# A helical minibinder against a zinc ribbon protein from Enhygromyxa salina

A tryptophan near the C-terminus of the target offered the most distinctive feature of the binding site: a broad aromatic ring at the end of a long hydrophobic helix. The target was a zinc ribbon domain-containing protein from Enhygromyxa salina, possibly a single domain of it, and the binder an 83-residue minibinder. All structures and effects described here came from a structural model and, though plausible, were not verified by experiment.

Target sequence: MDHACRACGSPSGGTYVCHYCGAATQLMSDPAQERMALDELHGRLASGGESEKILQNAFVPTSTEVLIEAGLRLLPVLEKGVAEDGAAGRMRAIIIKLELTGHDKSATMAAAQLKQALEDYRRSDRVTGYWVMALFFATLAAIGYWIWGD

Starting binder sequence: MIKIIKLLLIIFSSMQKKLEKEKKEIKREKKNSLENVFDPKLYKKLTEKYDKLIKDVNKAIKFVKLPQKILRIALKIVIKKLA

Backbone model:
């Protein structure tokens, strides 16, 4: 029986994760189902191609133990820079959910590790922003001097 | 000087476009994160977190729009002075 993926319209048959776009094809209510879906997602990422789209549409687990696994498995993807925006966005979503659901020591330590990795990844963007604003204000000063500094 | 103003306009426009894209991604993330949440308390807390993120991105978009407006005015002044 062919069912179209609700997110992209591609045929989908009995999997937890759409082969084309990575979106969840069904609701997952327990950790075992979430873990199977996570395995399918990373299998699709391993085949390559369209990783940005897959990561952007991927489900975010709710179970604390699966959230930790999802974040840890995402670390090499983020560090390699493959599908950068998708990986960073997914890591943010995992961190937000993990902080709200997991209050034990292992969850707190995992959340801190994931947050540090995301901050390290984003550090270069912050430096670029600083220099852009510096150039902007220098340009305004130069224009002011040129117009009124005679 | 006209070239530098135009370059900065391109840079800020690109930053705004990136922020608009991030806003769309955060909305998508919100949907994907809430999809399998059945606990109403968690659902509410998660919704509040994402709504705060969207609000912060909107503030950033406004902040990036202001330099562009200033640069467009500056460009008009410089062109007029050179004529």
């Amino acid at each position: 029986m062919d069912h179209a993926c609700r997110a992209c319209g591609s045929p989908s048959g009995g999997t937890y994760v759409c082969h084309y776009c990575g979106a969840a094809t069904q609701l997952m209510s327990d950790p075992a189902q979430e873990r199977m879906a996570l395995d399918e997602l990373h299998g699709r990422l391993a085949s390559g191609g369209e990783s940005e789209k897959i990561l952007q549409n991927a489900f975010v687990p709710t179970s604390t133990e699966v959230l930790i696994e999802a974040g840890l498995r995402l670390l090499p993807v983020l560090e390699k820079g493959v599908a950068e925006d998708g990986a960073a966005g997914r890591m943010r979503a995992i961190i937000i959910k993990l902080e709200l659901t997991g209050h034990d020591k292992s969850a707190t330590m995992a959340a801190a590790q994931l947050k540090q990795a995301l901050e390290d990844y984003r550090r270069s963007d912050r430096v670029t922003g600083y220099w852009v604003m510096a150039l902007f204000f220098a340009t305004l000063a130069a224009i002011g001097y040129w117009i009124w500094g005679d | 000087m006209i070239k530098i103003i135009k370059l900065l306009l391109i840079i800020f426009s690109s930053m705004q476009k990136k922020l608009e894209k991030e806003k769309k991604e955060i909305k998508r993330e919100k949907k994907n994160s809430l999809e399998n949440v059945f606990d109403p308390k968690l659902y509410k807390k998660l919704t509040e977190k994402y709504d705060k993120l969207i609000k912060d991105v909107n503030k950033a978009i406004k902040f990036v729009k202001l330099p562009q407006k200033i640069l467009r005015i500056a460009l008009k002044i410089v062109i007029k002075k050179l004529a």

The binder formed two helices joined by a loop. Its two ends lay against the target's hydrophobic helix, from Val132 to Trp146. Its first helix continued across a charged patch around target Asp85 and Arg92, and its second began beside target Ile96 and Leu100. Mutations always refer to the binder, and each design was built on, and compared with, the best design so far.

## The connecting loop and the charged patch

With E35D, predicted binding was essentially unchanged. Binder Glu35 had formed a salt bridge with target Arg6, whereas the shorter aspartate only grazed target Leu27. That bridge therefore seemed dispensable, and the starting design was retained.

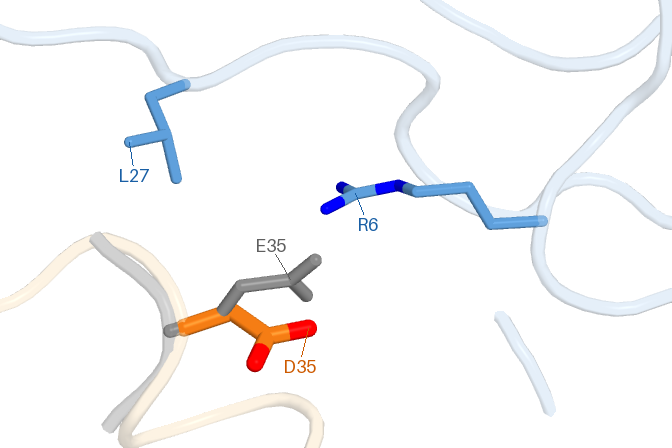
E35D beside target Arg6 and Leu27, with the old side chain in gray, the new one in orange and target residues in blue. Dashes in these pictures mark polar contacts in a single prediction; the text counts only contacts that most of the models share.

F38S+L46I+E48K came out level in the prediction and was set aside. Serine gave up the contact between binder Phe38, in the loop, and target Ser29. In the second helix, Ile46 still met target Lys97 but no longer Leu100, while position 48 made no lasting contact with either charge.

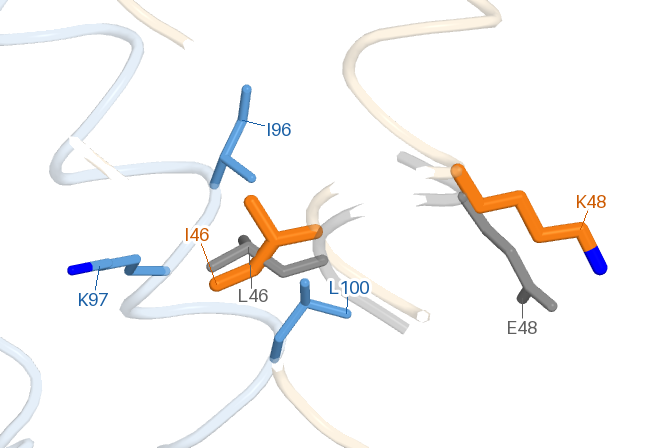
L46I and E48K, shown with target Ile96, Lys97 and Leu100.

E25S+K31R+Y50F was predicted to bind more tightly and became the best design so far. Binder Glu25 had hydrogen-bonded to target Gln56, but lay close to the target's acidic Glu52 and Asp85. Serine removed that charge and only brushed target Gly89 and Arg92. Binder Arg31 made slight contact with target Gln56 and Asn57, and Phe50, lacking the tyrosine hydroxyl, rested on target Ala93 as well as Ile96. Binder Asn32 also gained hydrogen bonds to the target backbone at Ala58 and Val60. Relief of repulsion and a better nonpolar fit were both plausible causes, but no mutation was tested alone.

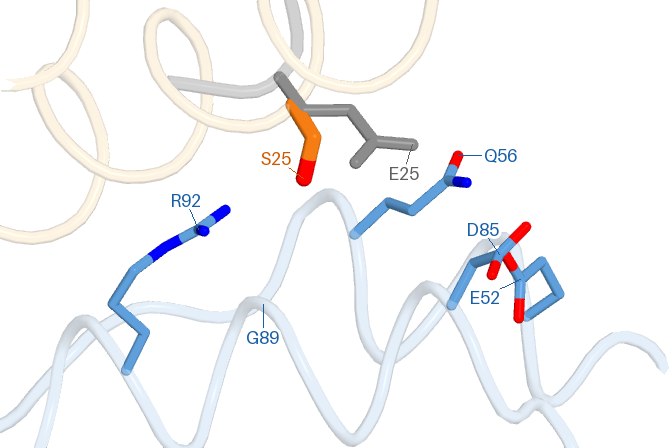
E25S among target Glu52, Gln56, Asp85, Gly89 and Arg92.

## The tryptophan end of the hydrophobic helix

E22Y+P67A+V78F left the modelled interaction about as strong as before and was not kept. Binder Tyr22 lay against target Arg92 in place of a salt bridge. Ala67 retained proline's contact with target Phe136, and the larger Phe78 met the same target residues as valine, Ile143 and Trp146. Nearby, binder Met1 lost touch with that tryptophan.

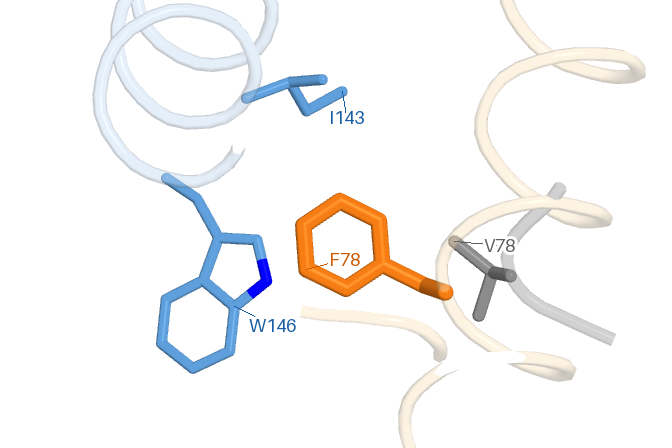
V78F beside target Ile143 and Trp146.

M1I came out behind in the prediction and was dropped. The binder's N-terminal methionine had spanned target Ile143 and Trp146, but the shorter, branched isoleucine reached only Ile143. A salt bridge from binder Lys81 to target Asp150 also disappeared. Methionine's flexibility may have suited this spot, although the previous design had lost the same tryptophan contact at no net cost.

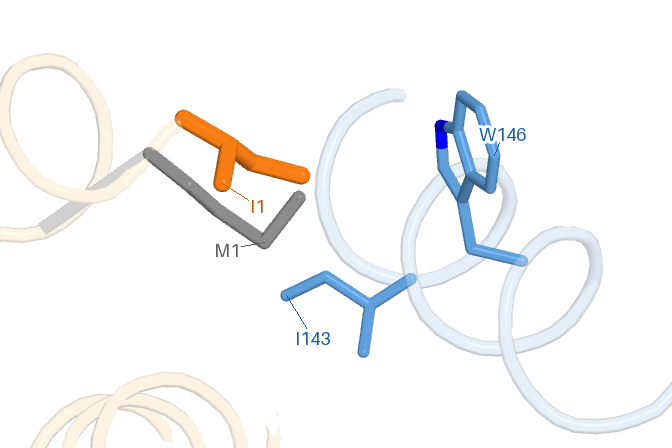
M1I beside target Ile143 and Trp146.

## The loop and its flanking helices

For K3E+F38S+K45R, the prediction hardly moved, and the mutations were not carried forward. Binder position 3 stayed clear of the target, and Arg45 lay on target Leu100 as lysine had. Ser38 abandoned target Leu27 and Ser29, again suggesting that the aromatic ring in the binder's loop contributed little.

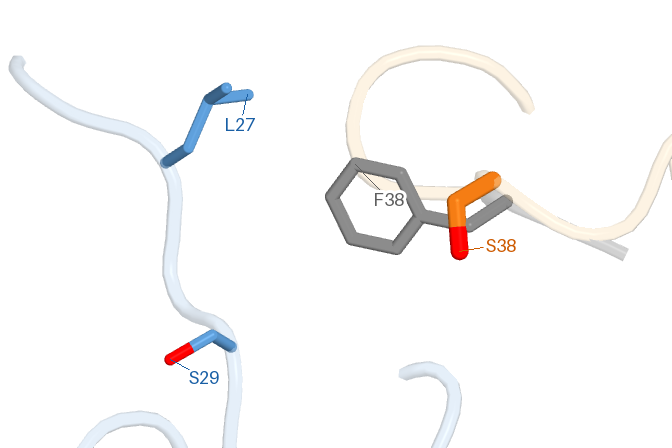
F38S near target Leu27 and Ser29.

E29Q+N36G+F38P came out neither ahead nor behind in the prediction, so the best design so far stood. Binder Glu29 had paired with target Arg92. Neutral glutamine instead hydrogen-bonded to the backbone of target Leu55 and fitted against Gly89, Arg90 and Ala93. In the binder's loop, Gly36 lost asparagine's hydrogen bonds to target Met28 and Thr62, and Pro38 had no stable partner.

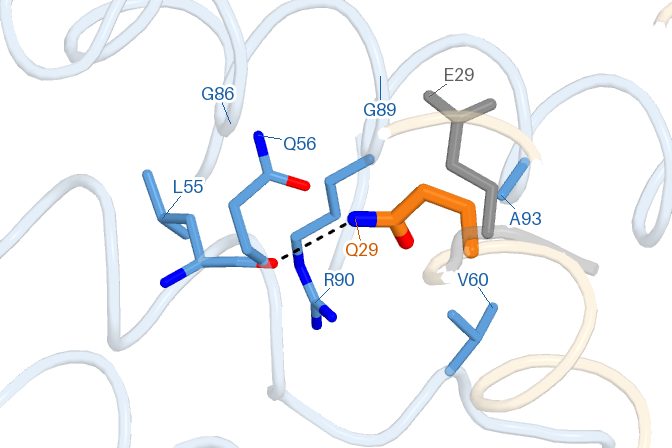
E29Q with target Leu55, Gly89, Arg90 and Ala93.

The modelled interaction got weaker with N36R+F38I+L71W, which was discarded. Binder Arg36 moved from target Met28 and Thr62 to Gln26 and Leu27, while Ile38 fell out of contact. Binder Leu71 had met only target Phe136, but tryptophan extended to Thr139, Leu140 and Ile143. Meanwhile, binder Ile4, Leu8 and Phe12 each lost a contact along that same target helix. The large ring may have crowded the binder's first helix, though the loop mutations could not be excluded as causes.

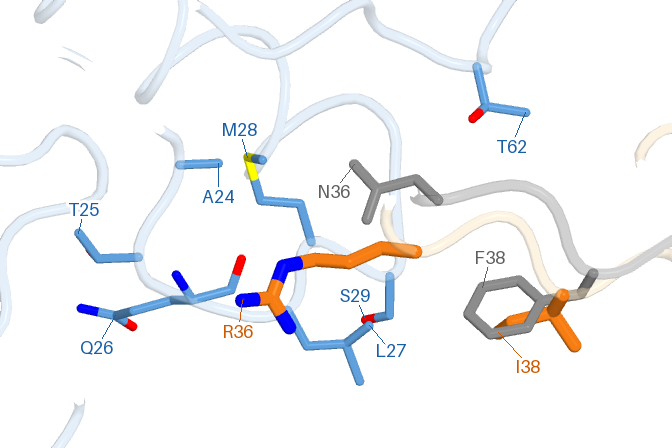
N36R and F38I near target Gln26, Leu27, Met28, Ser29 and Thr62.

E29Q+L53F+L82Y made no appreciable difference to predicted binding and was not adopted. Binder Gln29 again exchanged its salt bridge for the backbone of target Leu55. Phe53 settled against target Arg92, which leucine had only skimmed, but Tyr82 lost leucine's hold on target Trp146. Gains and losses may have cancelled.

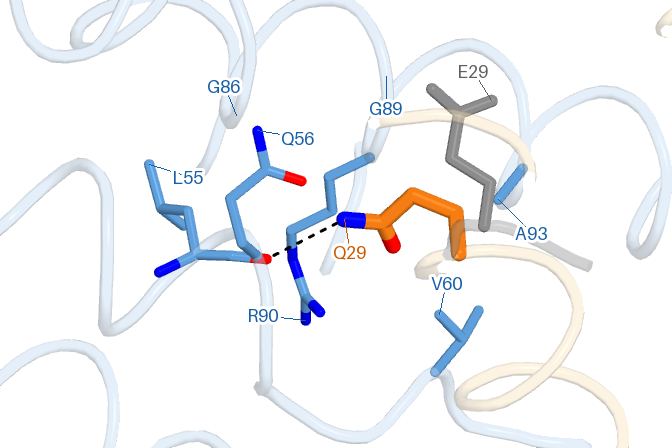
E29Q surrounded by target Leu55, Gln56, Gly89, Arg90 and Ala93.

N32F+S33Q+I70W was predicted to bind much more weakly and was rejected. Binder Asn32 had hydrogen-bonded to the backbone of target Gln56, Ala58 and Val60, whereas phenylalanine simply rested on target Ala7 and Asn57. Binder Gln33 replaced a backbone hydrogen bond to target Lys97 with a bond to the Ala93 backbone and contacts with Val60 and Lys97. Trp70 kept target Phe136 but lost Leu140, and binder Met1, Ile4 and Leu8 each shed a contact. All the new side chains were larger, so crowding was a reasonable explanation, though it could not be assigned to one position.

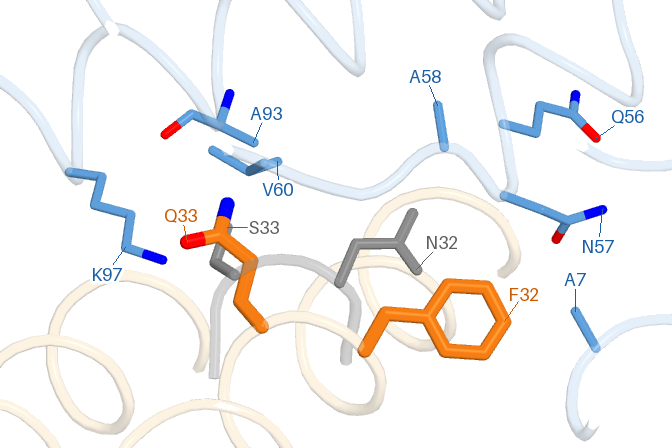
N32F and S33Q among target Ala7, Gln56, Asn57, Ala58, Val60, Ala93 and Lys97.

I4T+E22N+E29Q was predicted to bind about as well as the best design so far, which stayed in place. Binder Thr4 kept only a faint contact with target Thr139. Asn22 had no steady partner, and Gln29 turned to the target's Leu55 backbone. Both salt bridges to target Arg92 were thus removed without net cost, perhaps offset by new hydrogen bonds, including one from binder Ser25 to target Gln56.

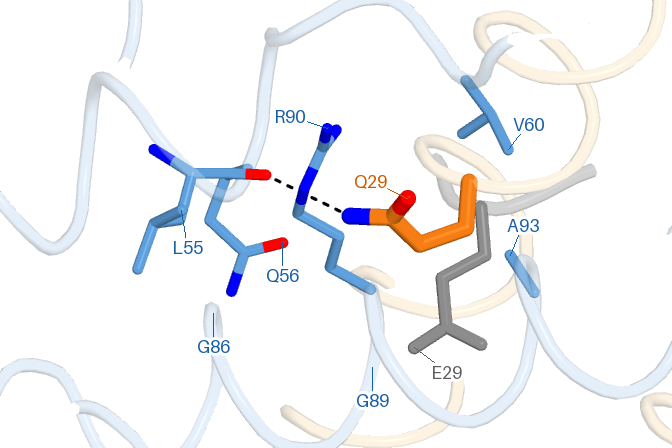
E29Q near target Leu55, Gln56 and Gly89.

## The middle of the hydrophobic helix

P67A on its own came out ahead in the prediction and was carried forward as the best design so far. Alanine touched target Phe136 just as proline had, while binder Ile70 lost that residue and Met1 lost target Trp146, so the contacts did not explain the gain. Proline lacks the backbone hydrogen that a regular helix needs, and alanine may have let the binder's second helix sit more comfortably. If so, the accompanying mutations in E22Y+P67A+V78F had masked the benefit.

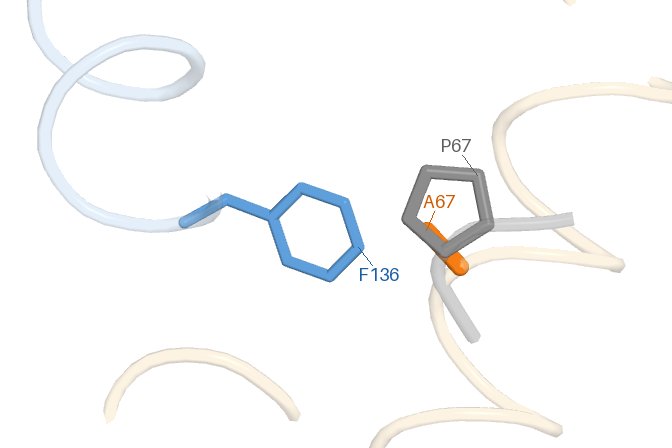
P67A against target Phe136.

The modelled interaction held steady with I4T alone, and the mutation was not retained. Binder Thr4 kept isoleucine's contact with target Thr139 and also met Leu135. A smaller, partly polar side chain apparently sufficed here.

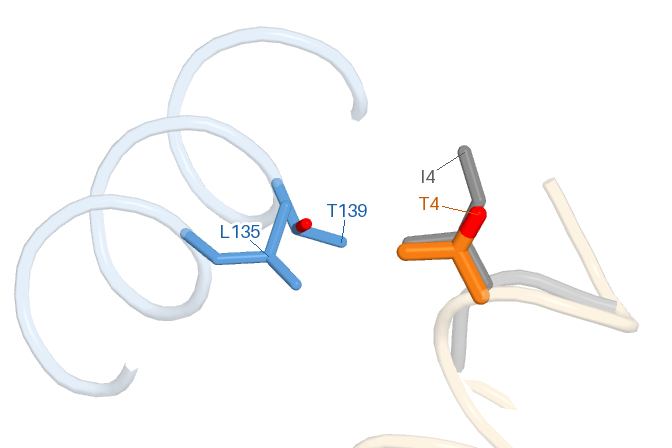
I4T beside target Leu135 and Thr139.

## Along the binder's first helix

L19H+E22D+E29Q produced no real shift in predicted binding and was left behind. Binder position 19 remained out of contact, Asp22 preserved the salt bridge to target Arg92 despite its shorter reach, and Gln29 once more bonded to the backbone of target Leu55.

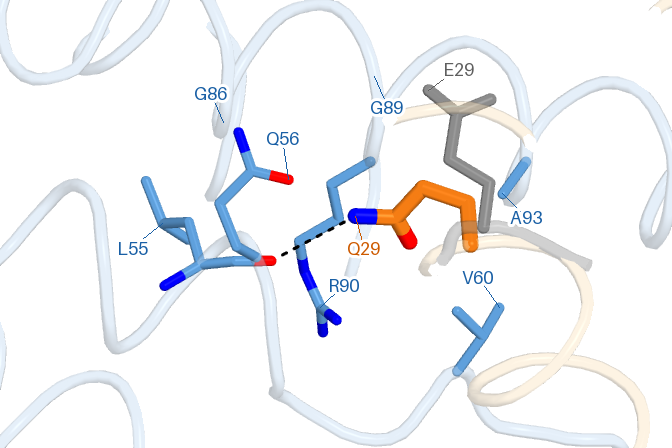
E29Q alongside target Leu55, Val60, Arg90 and Ala93.

M1W+L8Y+L53D fell far behind in the prediction and was discarded. Binder Trp1 spread from target Ile143 to Thr139, Ala142 and Trp146. Tyr8 kept leucine's partners, target Leu135, Phe136 and Thr139, and added hydrogen bonds to them. Asp53 placed a charge near the target's nonpolar Ile96, which it scarcely touched. Elsewhere, binder Ile4, Lys49 and Val78 lost target Thr139, Leu100 and Ile143, respectively. The aromatic rings may have disturbed the fit, or the aspartate may have been poorly accommodated; the combination did not distinguish these possibilities.

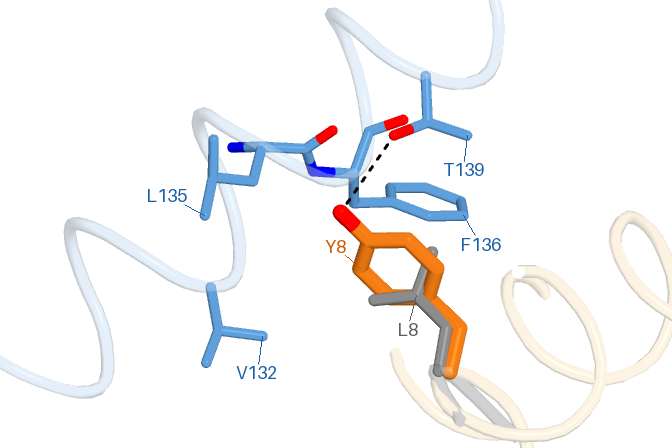
L8Y against target Val132, Leu135, Phe136 and Thr139.

E35D, made on the current background, again left the prediction level and was not kept. Binder Glu35 by now only grazed target Ala24 and Leu27, and aspartate grazed Leu27 alone, so there was little to lose.

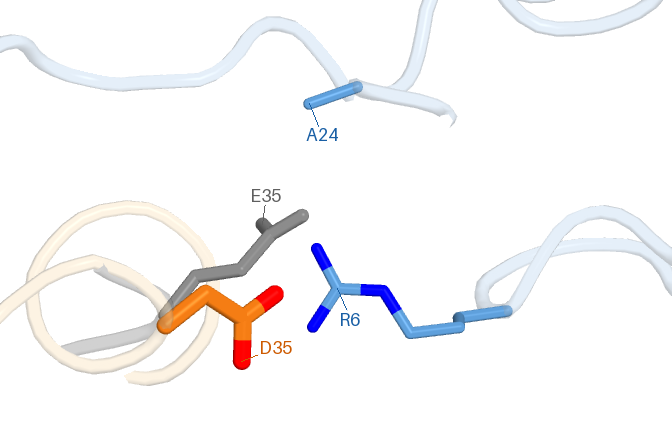
E35D shown with target Arg6 and Ala24.

Predicted binding stayed much the same with I11L+N32V+F63E, which did not replace the best design so far. Binder Leu11 met target Val132 as isoleucine had, while Glu63 gave up phenylalanine's contact with target Met133. Val32 touched target Asn57 but lost asparagine's hydrogen bonds to the target backbone. Their loss alone was therefore unlikely to explain the large predicted drop with N32F+S33Q+I70W.

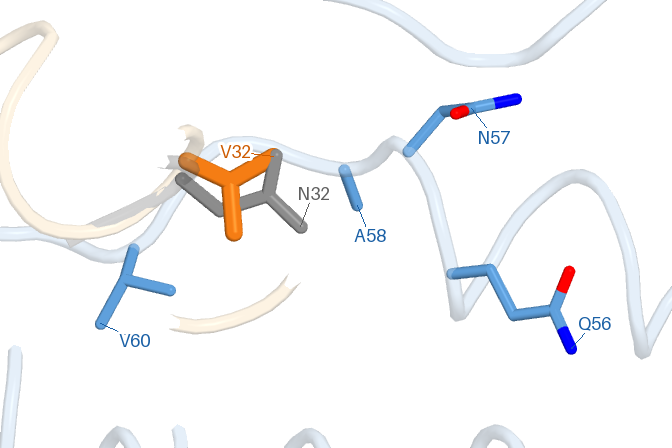
N32V beside target Gln56, Asn57, Ala58 and Val60.

K27H had no evident effect on predicted binding and was not adopted. Neither lysine nor histidine at this position of the binder's first helix made lasting contact with the target.

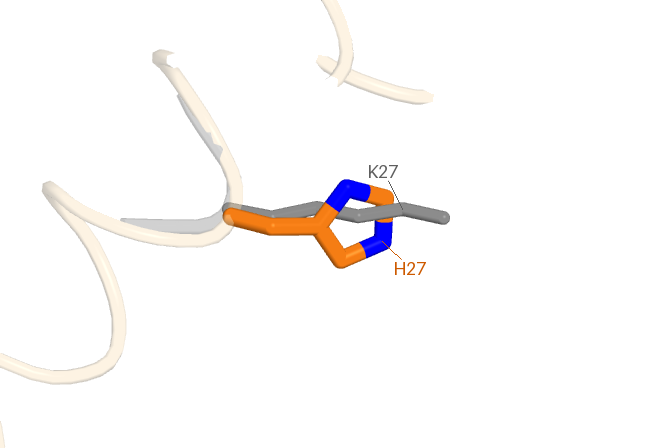
K27H, with no target residue close enough to be drawn.

## What the predictions favor at this site

The best design overall was E25S+K31R+Y50F+P67A. It was predicted to bind more tightly than the starting design, with a confidently modelled interface.

Final binder sequence: MIKIIKLLLIIFSSMQKKLEKEKKSIKREKRNSLENVFDPKLYKKLTEKFDKLIKDVNKAIKFVKLAQKILRIALKIVIKKLA

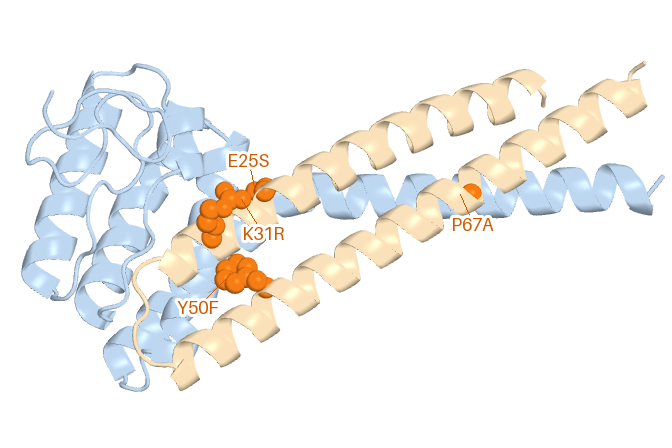
The final complex, with the target in pale blue, the binder in pale orange and side chains that differ from the start as orange spheres.

The predictions favored close nonpolar packing along the target helix from Val132 to Ile147. Binder Met1, Ile5, Leu8, Ile11 and Phe12 supplied it from one side, and Ala67, Ile70, Leu71, Val78 and Leu82 from the other. Single mutations supported methionine over isoleucine at position 1 and alanine over proline at 67. Binder Leu42, Leu46 and Phe50 covered a second patch running from target Ala93 to Thr101.

Between these patches, the favored design had a small neutral residue at binder position 25, near the target's acids. Binder Lys21 paired with target Asp85, and Glu22 and Glu29 with Arg92, although neutral replacements for those glutamates were tolerated in combinations. Position 32 accepted a compact asparagine or valine, and loop positions 35 and 38 were permissive.

The main thing to avoid appeared to be added bulk where the fit was already close. Designs with larger aromatic residues at binder positions 1, 8, 32, 70 or 71 were all predicted to bind more weakly, although each carried several mutations, and some of those rings reached more of the target than the residues they replaced.